# Tuning a helical minibinder against a dephospho-CoA kinase

The starting design was a 67-residue minibinder that laid two helices against the GTP-dependent dephospho-CoA kinase of Hyperthermus butylicus. All structures and binding outcomes here were computed, not measured.

Target sequence: MYHLFHSRLCLPQGLRSLLAQRMPAAKLLPNDSAVAAYARHRRVVAVGDRVSETLIRHGVKPWVMVFDCVEARRDKTCPSIPEGYAILRTRNERSTVEPGAVEVIRKALRQGHTVVRVDGEEDLLALPALLYGDVGSVVLYGLPGKGVVAAAVNREAKLLAMRVLEFFEPC

Starting binder: MSDREKELRRIKKVGNKLMERAKERGEDPEVISEIFKSIYELYEELKNGMSIEEAKKKLKEIQEKYQ

Modelled complex:
């Protein structure tokens, strides 16, 4: 597995088509109330500004949050960071999975109660979150126009994440 | 790069192209998933010792099925 991330990985267009759909066996949560209810009693890795903000607004504290929000942006509400959370920072270019970002995700998953602030785009980091997340946790990410996907971290999800990442192109 | 590594790369490139074209044609999302599964299984078989000639033959069969 460590050899997957020895260089930056770029998402080829064919895999983008695959990733535009909900993960097999994942739940689609249609609204904020459903998202909060689902998350309240689970170990959650939240990937994305919107899903993170929804959880925090509803009093749900994720194990890890991954988002790119910049506090200075006038037109965007950033998730509030709960007291006691660590903040890790990393770069992840659009349409990529960067090795440095993967290592930061792994650290966040090990320690918990951690925000990963991403310079770039964070959405593909749901894949390393699935691959390295603890069995029994759940990754929540947004699917534009459809809602929030809840992908349980289990052996099948880890295998799928690994297989998809293996088909990225070094760049 | 070895001939085996070259063919592994080719399988990935062909698989990505088939998925992209299926999306462009408006195929059901399940077809895109079927392409990925078929291509990944072949990729794994070649990694695990399938002959390069057999891999080329099977890749051609997948291309003909989904083109």
């Amino acid at each position: 597995m460590y050899h997957l991330f020895h260089s930056r990985l770029c998402l080829p267009q064919g895999l983008r088509s695959l990733l535009a759909q909900r993960m097999p066996a994942a739940k689609l949560l249609p609204n904020d109330s459903a998202v909060a209810a689902y998350a309240r009693h689970r170990r959650v890795v939240a990937v994305g500004d919107r899903v993170s903000e929804t959880l925090i607004r509803h009093g749900v504290k994720p194990w890890v949050m991954v988002f790119d929000c910049v506090e200075a942006r006038r037109d965007k509400t950033c998730p509030s960071i709960p007291e006691g959370y660590a903040i890790l920072r990393t770069r992840n270019e659009r349409s990529t999975v960067e090795p440095g970002a993967v290592e930061v995700i792994r650290k966040a998953l090990r320690q918990g109660h951690t925000v990963v602030r991403v310079d770039g785009e964070e959405d593909l980091l749901a894949l390393p979150a699935l691959l390295y997340g603890d069995v029994g946790s759940v990754v929540l990410y947004g699917l534009p126009g459809k809602g929030v996907v809840a992908a349980a971290v289990n052996r099948e999800a880890k295998l799928l994440a690994m297989r998809v990442l293996e088909f990225f192109e070094p760049c | 790069m070895s001939d085996r590594e070259k063919e592994l790369r080719r399988i990935k490139k062909v698989g990505n192209k088939l998925m992209e074209r299926a999306k462009e044609r408006g195929e059901d999302p399940e077809v895109i998933s079927e392409i990925f599964k078929s291509i990944y299984e072949l990729y794994e078989e070649l990694k695990n010792g399938m002959s390069i000639e057999e891999a080329k033959k099977k890749l051609k069969e997948i291309q003909e099925k989904y083109q």

The binder's first helix ran along target residues Pro12 to Ser17, while its Lys12 reached across to target Glu166 and Phe167. On the second helix, Pro29, Ile32 and Ser33 met the target around Leu18 and Gln21. Binder Phe36 sat among target Leu15, Leu18, Arg163, Val164 and Phe167, and binder Ile39, Tyr40 and Tyr43 surrounded that same phenylalanine. Each trial altered the best design so far.

## Trial 1: K12Y/I32L

Here K12Y/I32L sharply lowered predicted binding. Binder Lys12 had hydrogen-bonded to the backbone of target Glu166 and lain against Phe167, while binder Ile32 had touched target Ser17 and Leu18. Tyrosine removed a flexible, charged side chain and leucine moved a branch point, but without a reliable pose neither could be singled out.

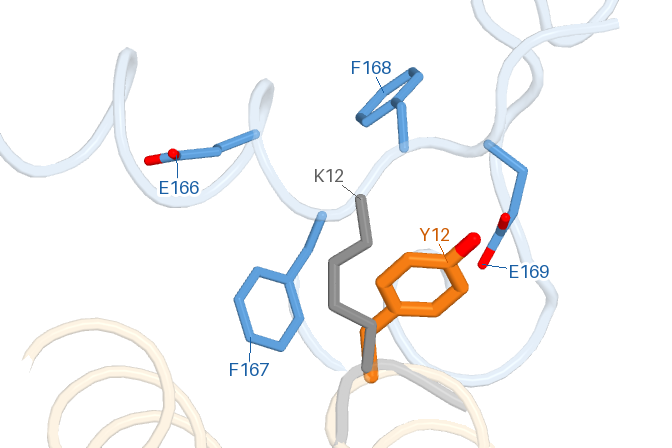
K12Y overlaid on the earlier pose near target Glu166 and Phe167, with the old side chain gray, the new one orange and target residues blue. In every panel, a dashed line is a polar contact in that particular model; a bond that most other predictions lack is treated as absent in the text.

## Trial 2: Y40W

The binder with Y40W was expected to bind about as avidly as the starting design, which was retained. Tryptophan kept the tyrosine's packing against target Arg163 and Phe167 but lost its hydrogen bond to Glu166. Binder Tyr43 bonded to that glutamate instead, perhaps compensating.

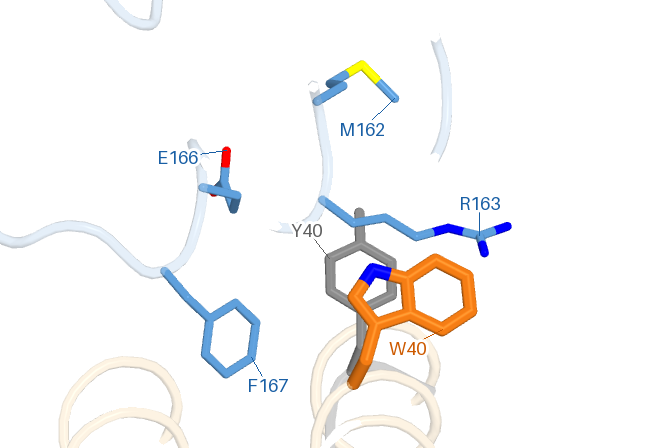
Y40W beside target Arg163, Glu166 and Phe167.

## Trial 3: M19I

Judged against the starting design, the M19I variant's predicted hold was much looser. Binder Met19 had rested on target Gly14 and Leu15, and its replacement left no dependable pose. Isoleucine is also hydrophobic, but it branches at the beta carbon, which may fit poorly so close to the target's backbone.

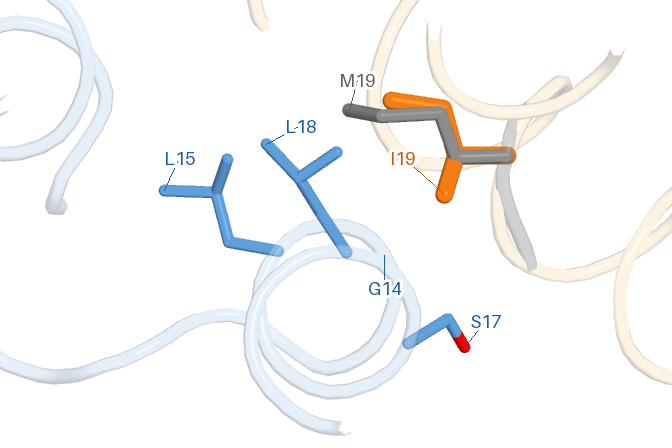
M19I overlaid on the earlier pose near target Gly14 and Leu15.

## Trial 4: N16H/M19F

N16H/M19F greatly reduced predicted binding. Binder Asn16 had contacted target Pro12 and Gly14 and hydrogen-bonded to the backbone of Leu15, with binder Met19 one turn away. Two rigid rings may have crowded this stretch, although the placement was too uncertain to show it.

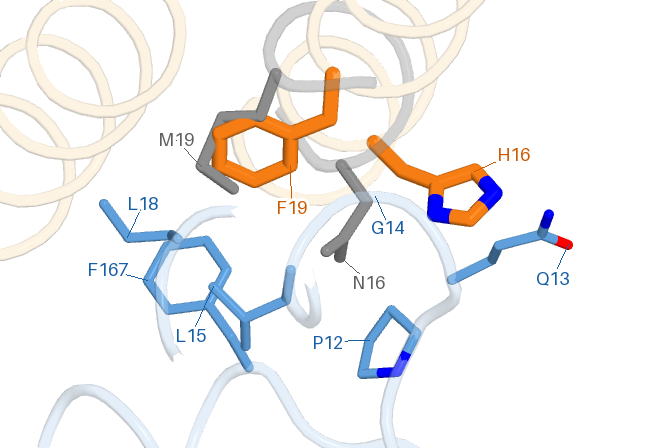
N16H/M19F near target Pro12, Gly14 and Leu15.

## Trial 5: M19L/S33F

The M19L/S33F binder was predicted to bind about as well as the starting design and was not kept. Binder Leu19 still touched target Gly14 but no longer Leu15. Binder Phe33 traded serine's hydrogen bond to target Gln21 for packing against Leu18, Gln21 and Pro24, and the backbone bond from binder Pro29 to Gln21 also disappeared. Gains and losses may have cancelled.

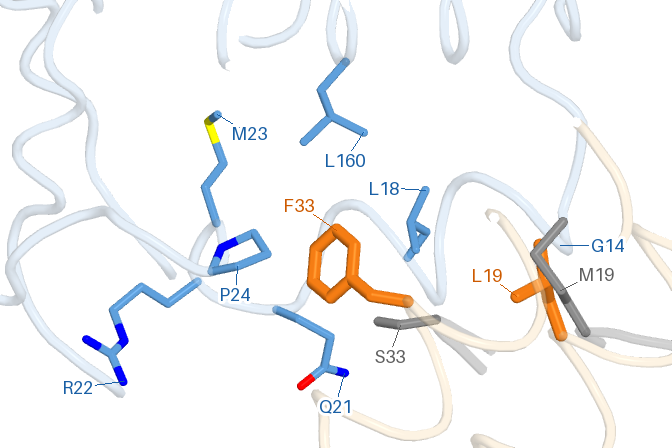
M19L/S33F near target Gly14, Leu18, Gln21 and Pro24.

## Trial 6: M19L/P29K

Against the starting design, M19L/P29K had a far weaker computed hold. No reliable pose emerged. Since Leu19 had been tolerated in trial 5, suspicion fell on the loss of binder Pro29, which had rested on target Gln21 and may have stiffened the start of the second helix. However, Phe33 could have masked a cost of Leu19 earlier.

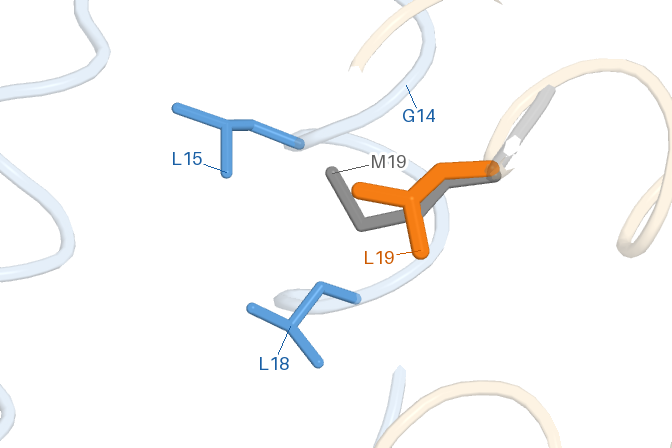
M19L overlaid on the earlier pose near target Gly14, Leu15 and Leu18.

## Trial 7: K23N

Here K23N raised predicted binding, and the variant became the best design so far. Binder Lys23 had simply lain against target Ser17. Asparagine kept that contact and added a hydrogen bond, suggesting that a short, neutral amide suited the serine better than a long, charged chain.

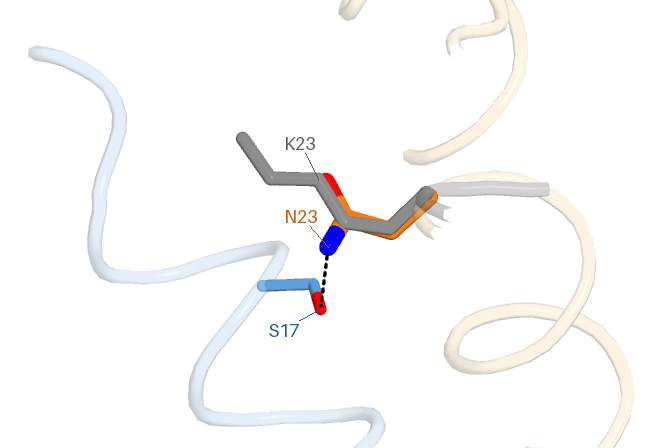
K23N beside target Ser17.

## Trial 8: M19V/I32M

The binder with M19V/I32M was expected to bind much less avidly than the best design so far. Binder Val19 still touched target Gly14, but binder Met32 only grazed Ser17, Leu18 and Gln21, where isoleucine had packed against the first two. Either this looser fit or another beta-branched residue at position 19 could have been responsible.

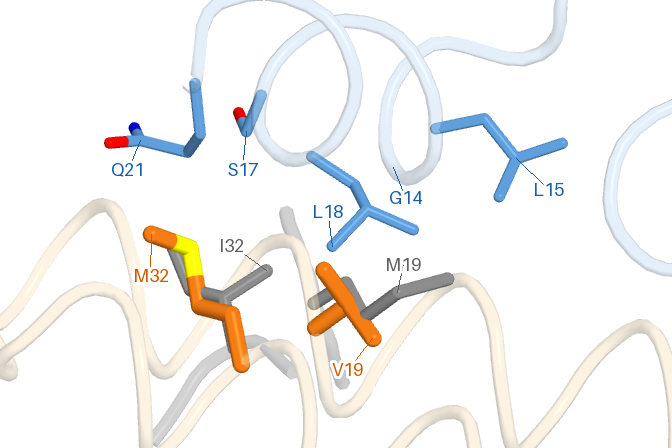
M19V/I32M near target Gly14, Ser17, Leu18 and Gln21.

## Trial 9: K12E/F36M

Compared with the best design so far, K12E/F36M had a much looser predicted hold. The variant could not be placed reliably. Glutamate at binder position 12 would bring negative charge toward target Glu166, while methionine at 36 would remove the ring seated among target Leu15, Leu18, Val164 and Phe167. Both were plausible penalties.

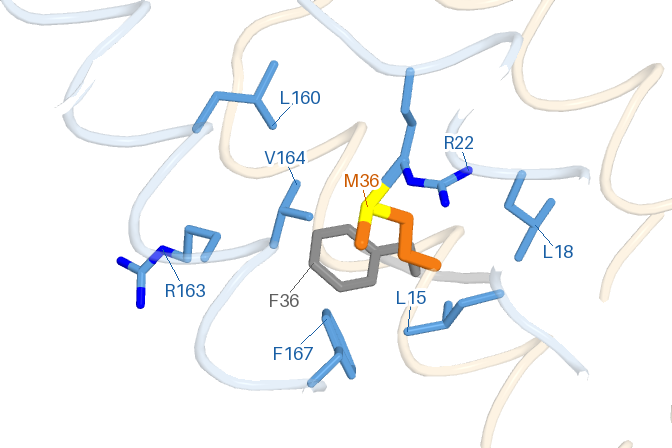
F36M among target Leu15, Leu18, Arg163, Val164 and Phe167.

## Trial 10: I32V/Y40E

I32V/Y40E cut predicted binding steeply. The smaller binder Val32 lost target Leu18 and scarcely reached Ser17. Binder Glu40 still packed against target Arg163 and Phe167 and formed a salt bridge with the arginine, but gave up the hydrogen bond to Glu166. The new charge pair apparently could not offset the losses.

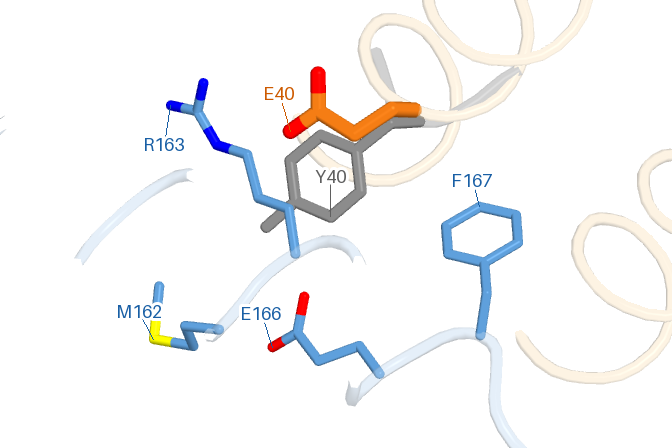
Y40E beside target Arg163, Glu166 and Phe167.

## Trial 11: I39A/Y43W

The I39A/Y43W binder was predicted to bind more avidly than the best design so far, and both substitutions were carried forward. Binder Ala39 still touched target Phe167, and binder Trp43, like the tyrosine, covered Glu166 and Phe167. Shrinking one side chain may have made room for the broader ring a turn away, though neither was tested alone.

Target Glu166 also changed partners. It gained a salt bridge with binder Lys12, lost one with Lys47, exchanged its hydrogen bond with Tyr40 for packing, and no longer lay near the like-charged Glu44.

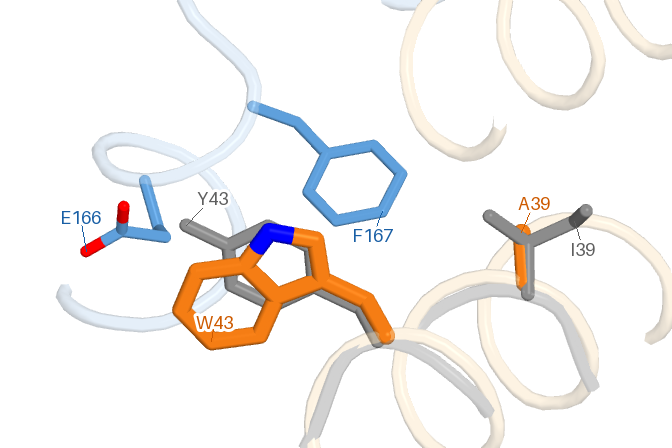
I39A/Y43W beside target Glu166 and Phe167.

## Trial 12: I32F/S33W

Judged against the best design so far, the I32F/S33W variant's predicted hold was firmer, and the pair was kept. Binder Phe32 added target Gln21 to the existing contacts with Ser17 and Leu18. Binder Trp33 gave up serine's bond to Gln21 but spread across target Leu18, Met23, Pro24, Leu160 and Val164 and hydrogen-bonded to the backbone of Arg22. An indole offers both a broad nonpolar face and a hydrogen bond donor, which seemed to suit this patch, although the two substitutions shared the credit.

Elsewhere, binder Met19 shifted from target Leu15 to Leu18. Binder Tyr40 regained its bond to target Glu166, while Lys12 lost its salt bridge.

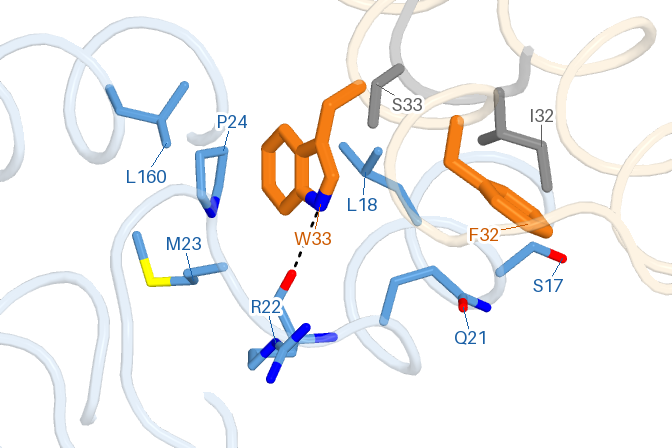
I32F/S33W near target Leu18, Gln21, Arg22, Met23, Pro24 and Leu160.

## Trial 13: M19Q

Here M19Q kept predicted binding roughly steady, so methionine stayed. Glutamine made the same contacts with target Gly14 and Leu18, while binder Asn16 lost its backbone bond to target Leu15 and binder Phe36 gained contact with target Leu160. Since a polar chain of similar length served where isoleucine had not, shape probably mattered more than hydrophobicity.

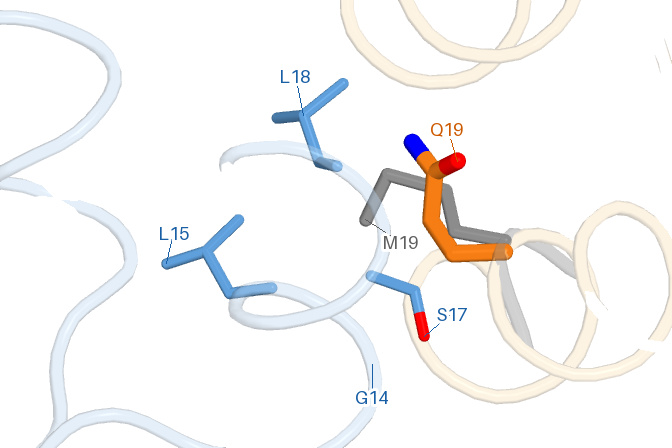
M19Q near target Gly14 and Leu18.

## Trial 14: F36Y/Y40F

The binder with F36Y/Y40F was expected to bind far less avidly than the best design so far. Binder Tyr36 hydrogen-bonded to the backbone of target Arg163 and Val164 but lost Leu15. Binder Phe40 kept its packing but could not bond to target Glu166. Binder Phe32 also lost target Leu18, and Trp33 lost target Met23 and Val164. A hydroxyl at position 36 may have disturbed the nonpolar cluster despite its new bonds, though its effect was not isolated.

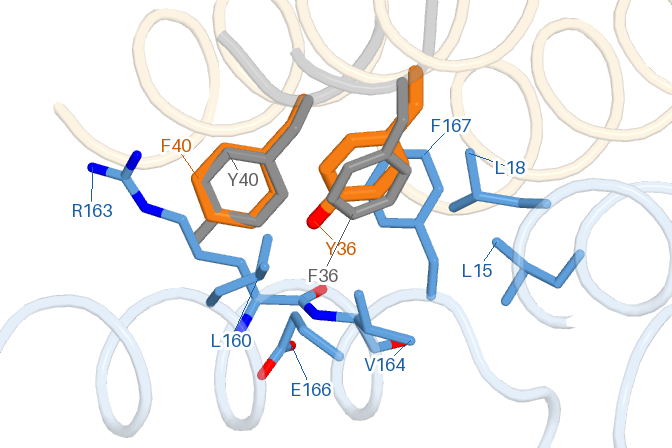
F36Y/Y40F near target Leu15, Arg163, Val164, Glu166 and Phe167.

## Trial 15: N16F/E20R

Relative to the best design so far, the computed hold of N16F/E20R was neither firmer nor looser, and the pair was set aside. Binder Phe16 exchanged the backbone bond to target Leu15 for packing against Leu15 and Phe167. Binder Arg20 left target Gln13 and only brushed Gly14 and Ser17, while binder Met19 lost Gly14. Position 16 could thus accept a ring, but with no net gain in this pairing.

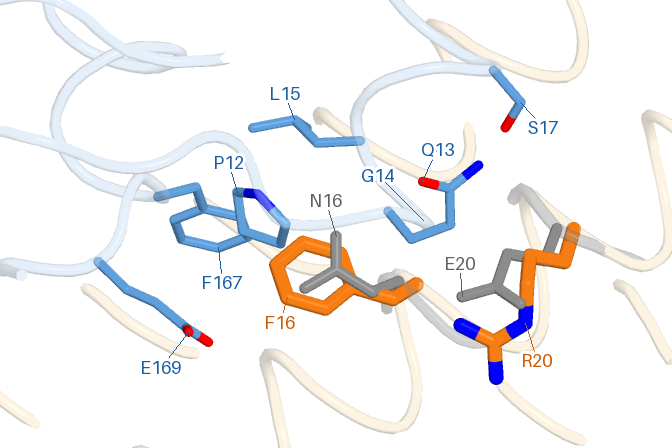
N16F/E20R near target Pro12, Gln13, Gly14, Leu15 and Phe167.

## Trial 16: E20D/Y40A

E20D/Y40A lowered predicted binding substantially. Binder Asp20 kept target Gln13 and added hydrogen bonds to Ser17 and the backbone of Gly14, and binder Glu44 gained a salt bridge with target Arg163. Binder Ala40, however, touched only Phe167, abandoning Arg163 and Glu166. Loss of the tyrosine was the likelier cause, although the pairing left this unproven.

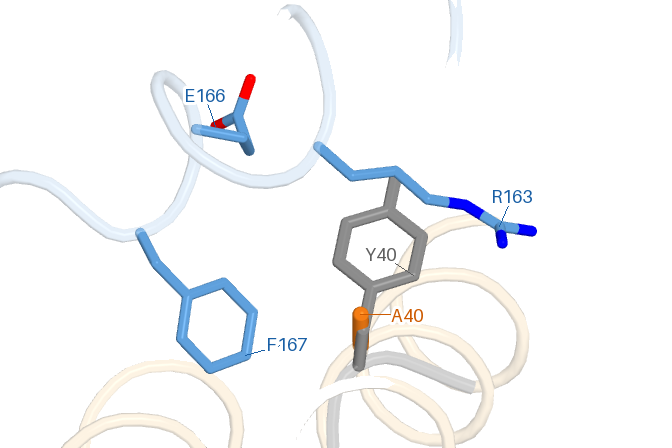
Y40A beside target Arg163, Glu166 and Phe167.

## The final design

The best design overall came from trial 12 and carried K23N/I32F/S33W/I39A/Y43W. It had a confidently modelled interface and was predicted to bind far better than the start. Binder Asn23 still touched target Ser17, though their hydrogen bond was absent from this model.

Final binder: MSDREKELRRIKKVGNKLMERANERGEDPEVFWEIFKSAYELWEELKNGMSIEEAKKKLKEIQEKYQ

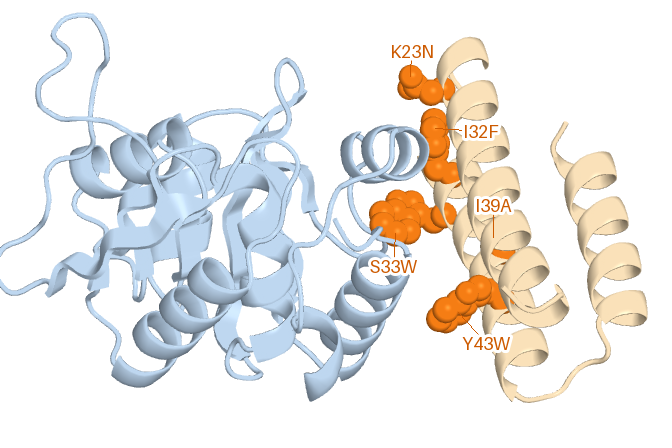
The final complex, with the target pale blue, the binder pale orange and the side chains that differ from the start as orange spheres.

## What this target wants from a binder

The predictions favored an aromatic face on the binder's second helix. Phe32 and Trp33 covered the target from Leu18 to Pro24, Phe36 filled the central nonpolar site, and Tyr40 and Trp43 lay over target Glu166 and Phe167 beside a small Ala39. Tryptophan also served at position 40. At the edges, the favored binder kept Lys12 and Pro29, with a short amide at 23 and a long, unbranched chain such as methionine or glutamine at 19.

The clearest thing to avoid was isoleucine at binder position 19. Paired substitutions also argued, less directly, against valine there, valine or methionine at 32, replacing Lys12, Pro29 or Phe36, and removing the ring at 40. New hydrogen bonds and salt bridges did not rescue predicted binding in variants that gave up packing on this face.